Interviewer: Which surface does this nanobody cover on its target, the ZPR1 zinc finger domain-containing protein from Candidatus Sysuiplasma superficiale? Both chains are numbered sequentially.

The target: MPCIACGERKMINTLTSLTLPYIGRAMQTTYVCGSCGFKHSDLIILENKGPTRFELSVESARALDSKIVRSNSGTIRIPEIGTNIEPGTASECFITNVEGVLNRISDVVSLVKMDAEQDVYERCERLLERIDRMKEGNEPFHLVVEDPYGNSAIIGKDVSVTELDENQARLLQTGETTFDISSGGPGGFMNTGPKRQ

The starting binder: EVQLVESGGGLVQPGGSLRLSCAASGSTFSALPMAWYRQAPGKGRELVAGISIKGRTKYADSVKGRFTISRDNAKNTLYLQMNSLRPEDTAVYYCAFGIFNLDGVSLRYYWGQGTLVTVSS

The predicted pose of the binder on its target:
Amino acid sequence: MPCIACGERKMINTLTSLTLPYIGRAMQTTYVCGSCGFKHSDLIILENKGPTRFELSVESARALDSKIVRSNSGTIRIPEIGTNIEPGTASECFITNVEGVLNRISDVVSLVKMDAEQDVYERCERLLERIDRMKEGNEPFHLVVEDPYGNSAIIGKDVSVTELDENQARLLQTGETTFDISSGGPGGFMNTGPKRQ
Amino acid sequence: EVQLVESGGGLVQPGGSLRLSCAASGSTFSALPMAWYRQAPGKGRELVAGISIKGRTKYADSVKGRFTISRDNAKNTLYLQMNSLRPEDTAVYYCAFGIFNLDGVSLRYYWGQGTLVTVSS
Repeated sequence: MPCIACGERKMINTLTSLTLPYIGRAMQTTYVCGSCGFKHSDLIILENKGPTRFELSVESARALDSKIVRSNSGTIRIPEIGTNIEPGTASECFITNVEGVLNRISDVVSLVKMDAEQDVYERCERLLERIDRMKEGNEPFHLVVEDPYGNSAIIGKDVSVTELDENQARLLQTGETTFDISSGGPGGFMNTGPKRQ
Repeated sequence: EVQLVESGGGLVQPGGSLRLSCAASGSTFSALPMAWYRQAPGKGRELVAGISIKGRTKYADSVKGRFTISRDNAKNTLYLQMNSLRPEDTAVYYCAFGIFNLDGVSLRYYWGQGTLVTVSS
């Protein structure tokens, strides 16, 4: 395939096996262009450990440094602000910390606020102020990571781990239930819960 | 299905310029806020620039005045013009968008594979 950086068809694919904390076996795919030296790597998780939930109570600024590994099937939740970061059809695996999750939420809310009027603007402002307090360690909250294949984790102090039963696992979204992103009002966004019929 | 493909990265000398492009397919490009993120080795992904549905822009302090984000809704393409490049701008650059629900924050992030920008002598 053509190189992303230079367009030449000189890409070389290399596979490397890894073992990651809590995740287990993974495959790192590295693409190197023989023409310009561009290098890109992807991570493929090889384990299916069954449905798992990780929970962290973030009560101080120190907990904001706890690490989150989210596989392409993982959902991150912050119940206090009603936030879910769900897998999509083109989900990626990533590693971040709790503050990084908050920053991603703030980034999107800030972009929406730039166009917002009236009550939408005020709701965005209140949410951003709340997230700022959370990032400062001044507002406690919970961070939850759920993964039907157990390939996601929270790594840090005082993290609780629970195996999910079949009913709980069935409610998780794995990308197959993403629908109607173009329906709803201005902005083109819709919260789509599990579809039952 | 939404796919994002970044292009335009490469090796450039300090002070040089590059223009990154992100082609989007499958979904309604013009109805979504979009952004460029970057990830340097050993660091998390960070916001570089964002553009709202109506075209309003936001920049990280470290790139303000040097980078310009823009979008062409007719071509479903997001751009990042990068001028006065510095070695600390070396990173993989990703275009992204998130789906946001006002009744609760429900986000689905979509990322491209990234394009590498290397700034060195």

Designer: Mainly a helix running from target Arg104 to Asp115, and a strand around Asn84 and Glu86. The binder's CDR2 loop meets the helix's end, while CDR3 spans helix and strand. All structures and binding effects here are computed, not measured.

Interviewer: Is binding enhanced by the Thr57→Ile + Arg108→Thr variant?

Designer: No, it is predicted to diminish. Thr57 only grazes target Met114, but Arg108 forms a salt bridge with target Glu86, which neutral threonine cannot replace. That may be the cost, though the variant has no reliable pose to check.

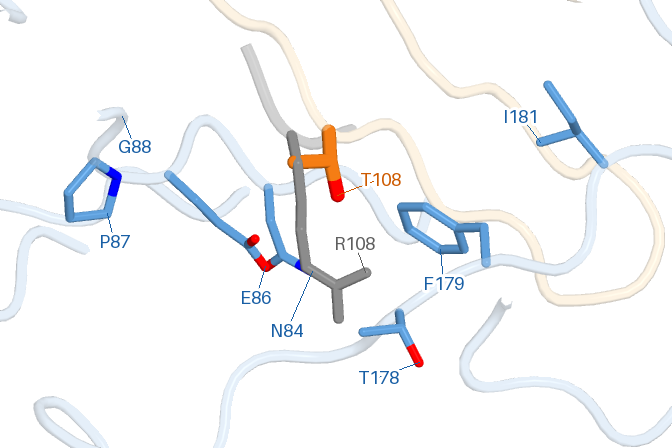
Arg108→Thr near target Glu86, with the old side chain gray, the new one orange and target residues blue. Here and below, any dashes link polar atoms that lie close in one sampled model; the description keeps to bonds found in a majority of the models.

Interviewer: I'm thinking about Arg56→Tyr + Thr57→Trp. Worth it?

Designer: Probably not; binding is predicted to fall. Arg56 rests against target Met114, with Thr57 at the margin. Two bulky rings might crowd this part of CDR2, but their placement is uncertain.

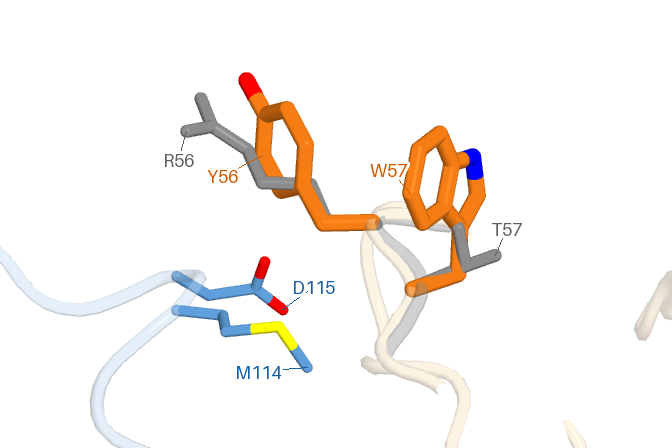
Arg56→Tyr + Thr57→Trp, laid onto the earlier pose, near target Met114 and Asp115.

Interviewer: True or false: Ser52→Glu + Val105→Asn would boost affinity.

Designer: False; predicted affinity goes down. Ser52 hydrogen-bonds to target Asp115, and Val105 touches target Leu127. No dependable pose emerges, but glutamate would plausibly repel that aspartate.

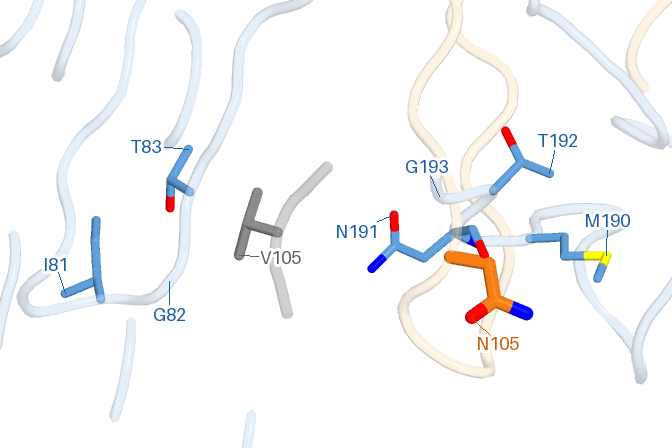
Val105→Asn, laid onto the earlier pose, near target Gly82 and Thr83.

Interviewer: What is the expected affinity change for Arg56→Gly + Leu107→Ile?

Designer: None to speak of, so the start remains the running best. Glycine gives up most contact with target Met114. Ile107 keeps leucine's contacts, adding a backbone hydrogen bond to target Glu86 and packing against target Ile85. Gains and losses may cancel.

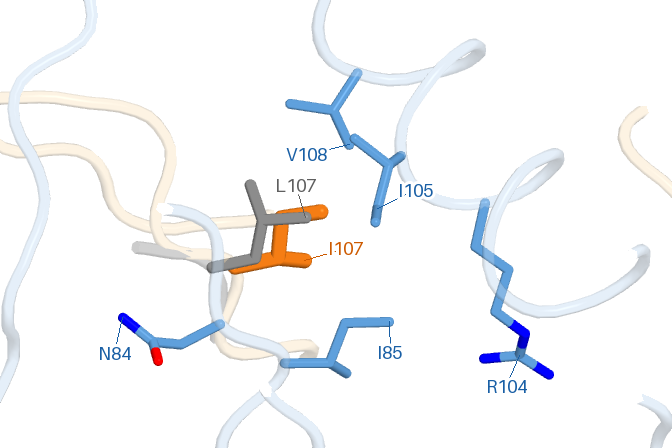
Leu107→Ile near target Ile85, Ile105 and Val108.

Interviewer: Does Leu32→Val + Gly98→Arg enhance binding?

Designer: No, the prediction is far weaker binding, with no credible pose. Neither original residue holds a steady target contact. Arginine may be ill suited to the nearby hydrophobic target Val108 and Leu111, or changing Leu32 may disturb CDR1.

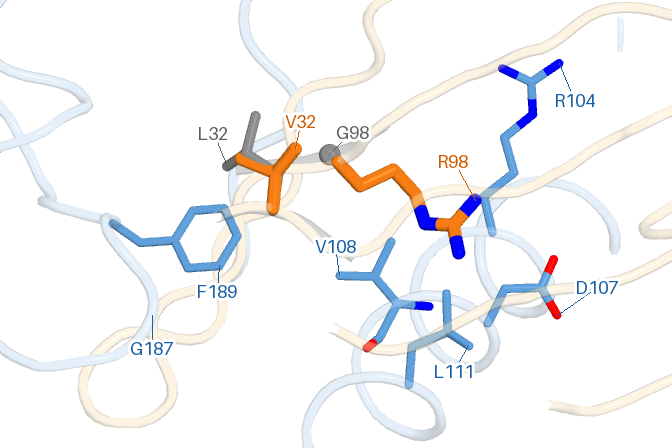
Leu32→Val + Gly98→Arg, laid onto the earlier pose, near target Val108 and Leu111.

Interviewer: Would Lys54→Tyr + Gly98→Tyr be worthwhile?

Designer: Not for binding; no change is expected. Tyr98 reaches target Val108 and Leu111, which glycine cannot. Tyr54 still touches target Asp115 but lacks Lys54's backbone hydrogen bond, and binder Tyr37 loses its bond to target Asp107. It looks like an even trade.

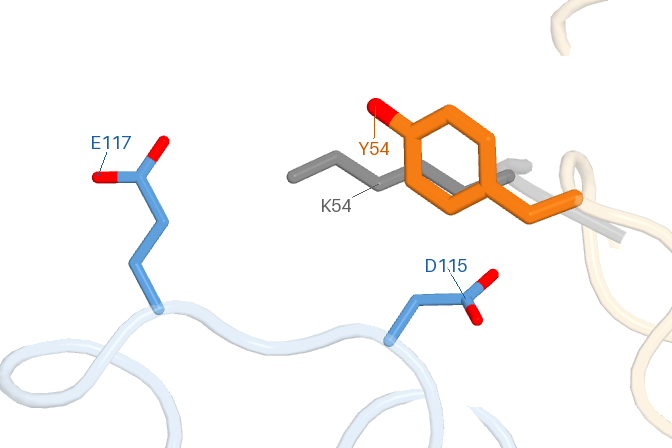
Lys54→Tyr near target Asp115 and Glu117.

Interviewer: True or false: Thr57→Ile + Tyr109→Arg would raise affinity.

Designer: False; predicted affinity drops sharply. Tyr109 lies against target Arg104 and Val108, so arginine would replace an aromatic surface with a positive charge beside another. That is an inference, since the pose is unresolved and the peripheral Thr57 changes too.

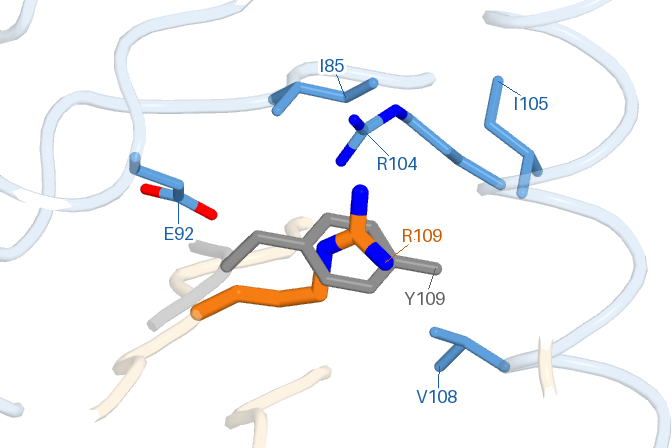
Tyr109→Arg near target Arg104 and Val108.

Interviewer: What change is expected from Leu32→Pro + Lys54→Tyr?

Designer: A large decrease, without a trustworthy pose. Lys54's bond to target Asp115 is at stake, but Tyr54 was tolerated alongside Tyr98. Suspicion therefore falls on proline distorting CDR1, although Leu32 has no steady target contact.

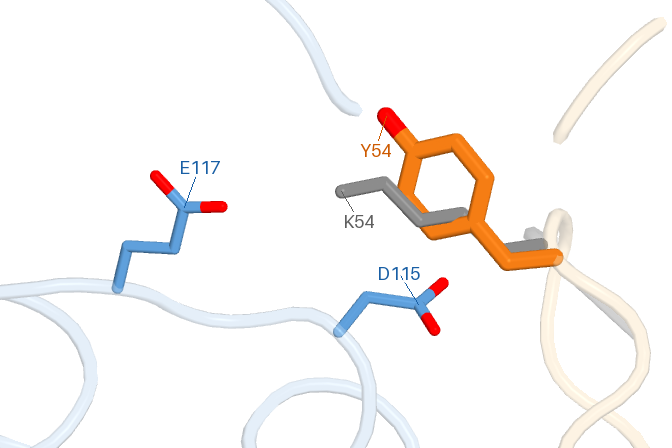
Lys54→Tyr, laid onto the earlier pose, near target Asp115 and Glu117.

Interviewer: Is binding enhanced by Ile53→Arg + Val105→Gly?

Designer: Yes, in the prediction, and this becomes the running best. Arg53 keeps isoleucine's backbone hydrogen bond to target Asp115 and brings a complementary charge. Position 105 leaves target Leu127 and brushes the strand from Gly82 to Asn84, while binder Asp103 gains a salt bridge with target Arg123. Glycine's flexibility may let CDR3 resettle, though neither mutation is tested alone.

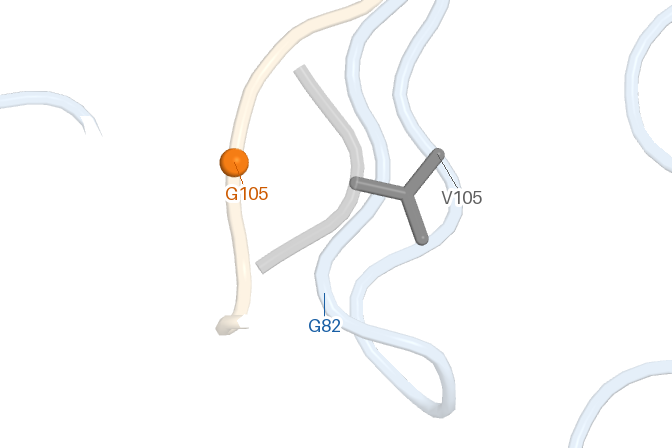
Val105→Gly near target Gly82, with the old binder laid onto the new pose.

Interviewer: Building on that, is Pro33→Leu + Leu107→Ile worth it?

Designer: Probably, yes. A gain is predicted, and both carry forward. Leu33 touches target Leu111, as proline did. Ile107 keeps the backbone bonds to the strand and trades target Val108 for Thr83. Binder Leu47 and Phe100 gain contacts with target Leu111 and Val112 respectively, so better hydrophobic packing may outweigh Tyr37 losing target Asp107.

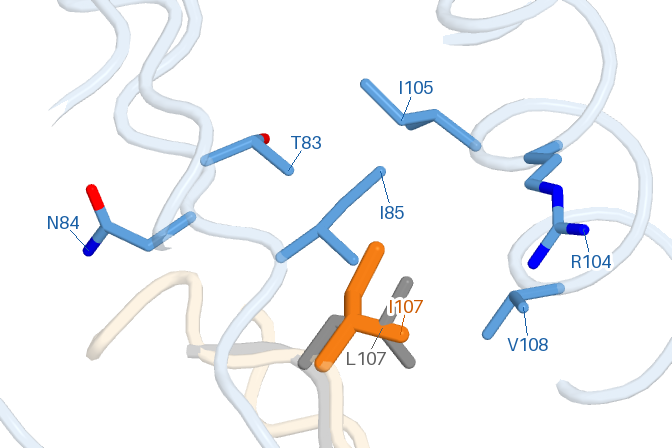
Leu107→Ile near target Thr83, Ile85 and Ile105.

Interviewer: True or false: Thr28→Ile + Leu33→Val would boost affinity.

Designer: False; modelled affinity stays level. Position 28 has no steady contact either way. The shorter Val33 leaves target Leu111 for Gly188 and Phe189 in the target's tail, apparently an equivalent exchange. Leu33 stays.

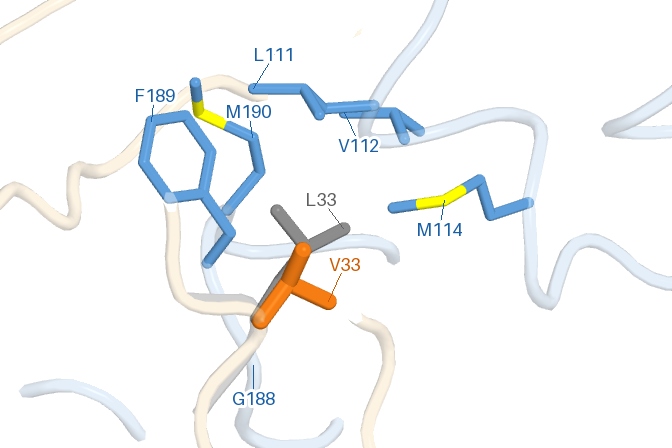
Leu33→Val near target Leu111, Gly188 and Phe189.

Interviewer: What is the expected change for Ser52→Asp + Asp103→Asn?

Designer: A steep decrease. No pose is convincing, but the chemistry suggests two problems. Asp52 puts negative charge where serine hydrogen-bonds to target Asp115, echoing Glu52, and Asn103 removes the charge that pairs with target Arg123.

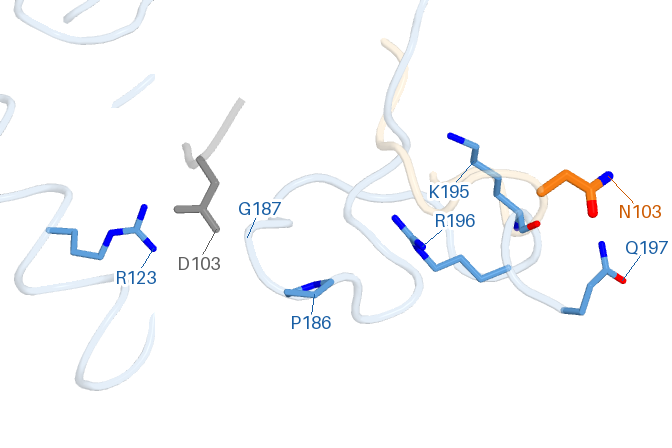
Asp103→Asn, laid onto the earlier pose, near target Arg123.

Interviewer: Does Thr28→Ser + Phe100→Arg enhance binding?

Designer: No, predicted binding is diminished. Position 28 remains off the interface. Phe100 covers target Val108, Val109 and Val112, whereas Arg100 finds no steady partner and the binder adopts a different pose. A charged side chain probably suits this valine patch poorly.

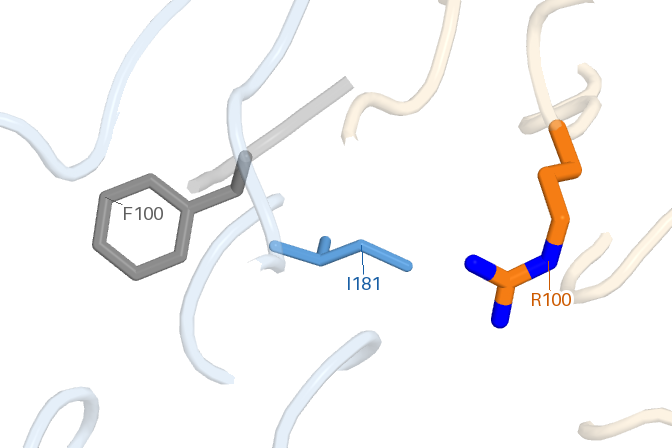
Phe100→Arg with target Ile181, the old binder laid onto the new pose.

Interviewer: How about Ile99→Thr + Phe100→Ile? Worth it?

Designer: Probably not; a loss of binding is predicted. Thr99 drops isoleucine's faint contact with the target's tail. Ile100 reaches only Val112 of those target valines, and binder Asp103 loses its salt bridge. Hydrophobicity alone seems insufficient without the ring's breadth.

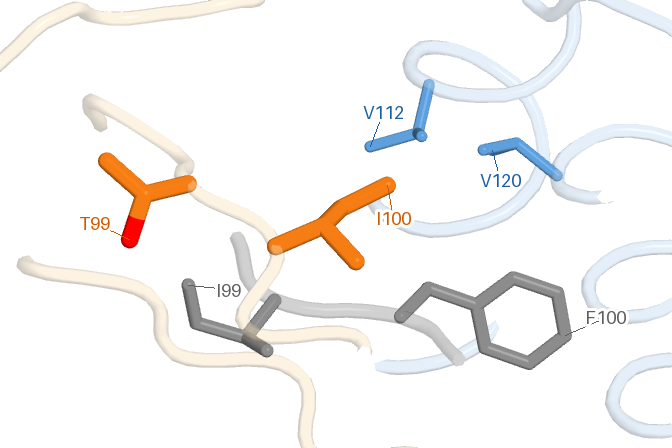
Ile99→Thr + Phe100→Ile near target Val112 and Val120, with the old binder laid onto the new pose.

Interviewer: True or false: Gly98→Ile + Gly104→Thr would raise affinity.

Designer: True; predicted affinity rises greatly, making this the running best. Ile98 packs against target Val108, where glycine offered nothing. Position 104 goes from skimming the strand to a backbone hydrogen bond with target Asn84. Binder Tyr109 gains a backbone bond to target Thr89, though Arg53 loses its own to Asp115. Replacing both glycines may also steady CDR3, and the credit cannot be divided.

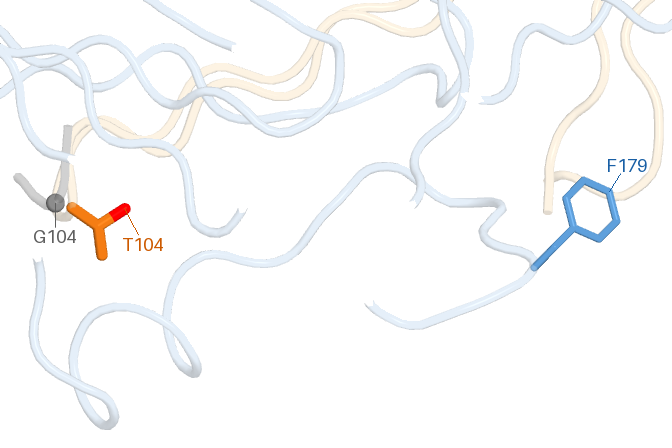
Gly104→Thr with target Phe179.

Interviewer: What affinity change is expected for Lys54→Thr + Leu102→Tyr?

Designer: Essentially none, so neither is kept. Thr54 adds a hydrogen bond to target Asp115. Tyr102 swaps leucine's backbone bond to target Arg123 for packing that includes target Val112 and Val120. But binder Phe100 loses target Val108 and Val109, and Asp103's salt bridge goes, perhaps offsetting the gains.

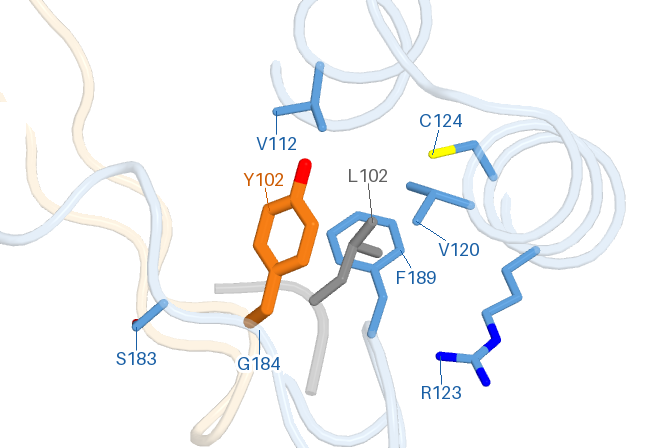
Lys54→Thr's partner mutation, Leu102→Tyr, near target Val112, Val120 and Arg123.

Interviewer: Is binding enhanced by Ala35→Phe + Leu102→Ile?

Designer: No, it is predicted to be essentially unaltered. Phe35 reaches target Asp107 and Leu111, where alanine scarcely met Leu111, but binder Leu47 loses that leucine. Ile102 leans on target Arg123 instead of hydrogen-bonding to it. Contacts seem merely redistributed, and the running best stands.

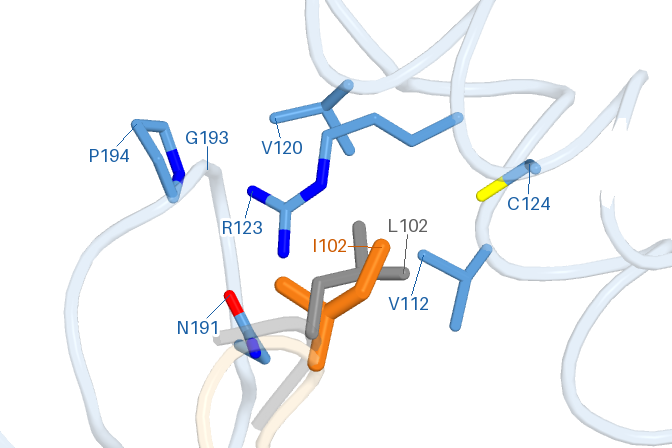
Leu102→Ile near target Val120 and Arg123.

Interviewer: I'm considering Gly50→Arg + Ser106→Leu. Worth it?

Designer: Probably not; binding is predicted to fall heavily. Arg50 presses on target Leu111, which glycine only skims, and binder Leu47 loses target Asp107 and Leu111, suggesting crowding. Leu106 touches target Glu86 but cannot supply serine's side-chain hydrogen bond.

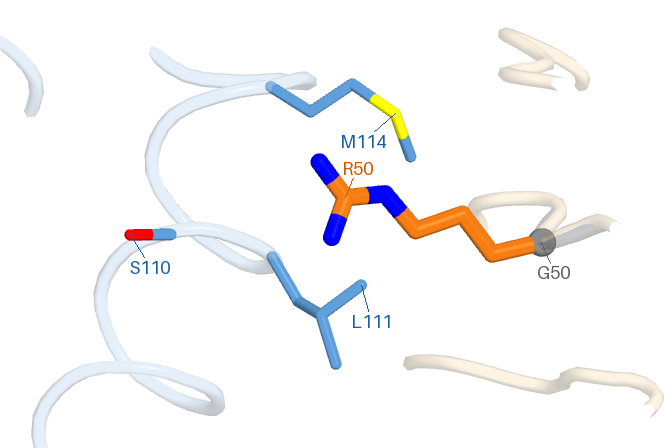
Gly50→Arg near target Ser110, Leu111 and Met114, with the old binder laid onto the new pose.

Interviewer: Which design comes out best overall?

Designer: The one carrying Pro33→Leu + Ile53→Arg + Gly98→Ile + Gly104→Thr + Val105→Gly + Leu107→Ile. It is predicted to bind far better than the start, with a confidently modelled interface.

Its sequence: EVQLVESGGGLVQPGGSLRLSCAASGSTFSALLMAWYRQAPGKGRELVAGISRKGRTKYADSVKGRFTISRDNAKNTLYLQMNSLRPEDTAVYYCAFIIFNLDTGSIRYYWGQGTLVTVSS

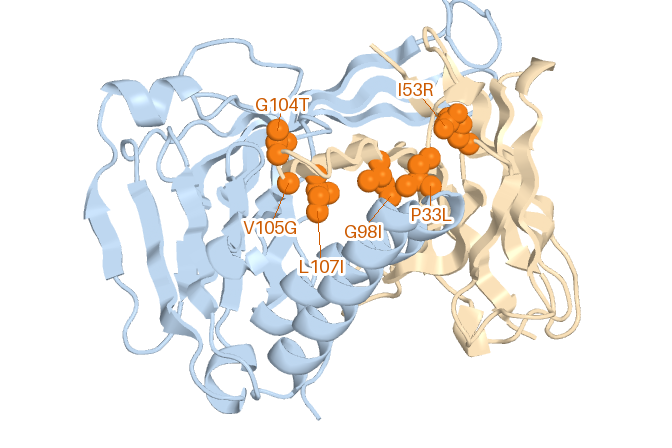
The final complex, with the target pale blue, the binder pale orange and side chains that differ from the start as orange spheres.

Interviewer: So what does this target want from a binder?

Designer: The predictions favor hydrophobic cover for the helix: binder Ile98 on target Val108, the broad Phe100 ring across the valine patch, Tyr109 against target Arg104 and Val108, and Leu33 and Leu47 on target Leu111. Along the strand, they favor backbone hydrogen bonds from binder Thr104, Gly105 and Ile107 to target Asn84 and Glu86, with Ile107 also packing on target Ile85 and Ile105.

Around that core, they favor matched polar partners: binder Ser52 and Lys54 for target Asp115, Ser106 and Arg108 for target Glu86, and Asp103 for target Arg123. They disfavor acids at binder position 52, arginine at 50, 98, 100 or 109, and changes to Leu32 or Thr57, although each warning rests on paired mutations. Extra contacts bring little predicted benefit when they displace existing ones.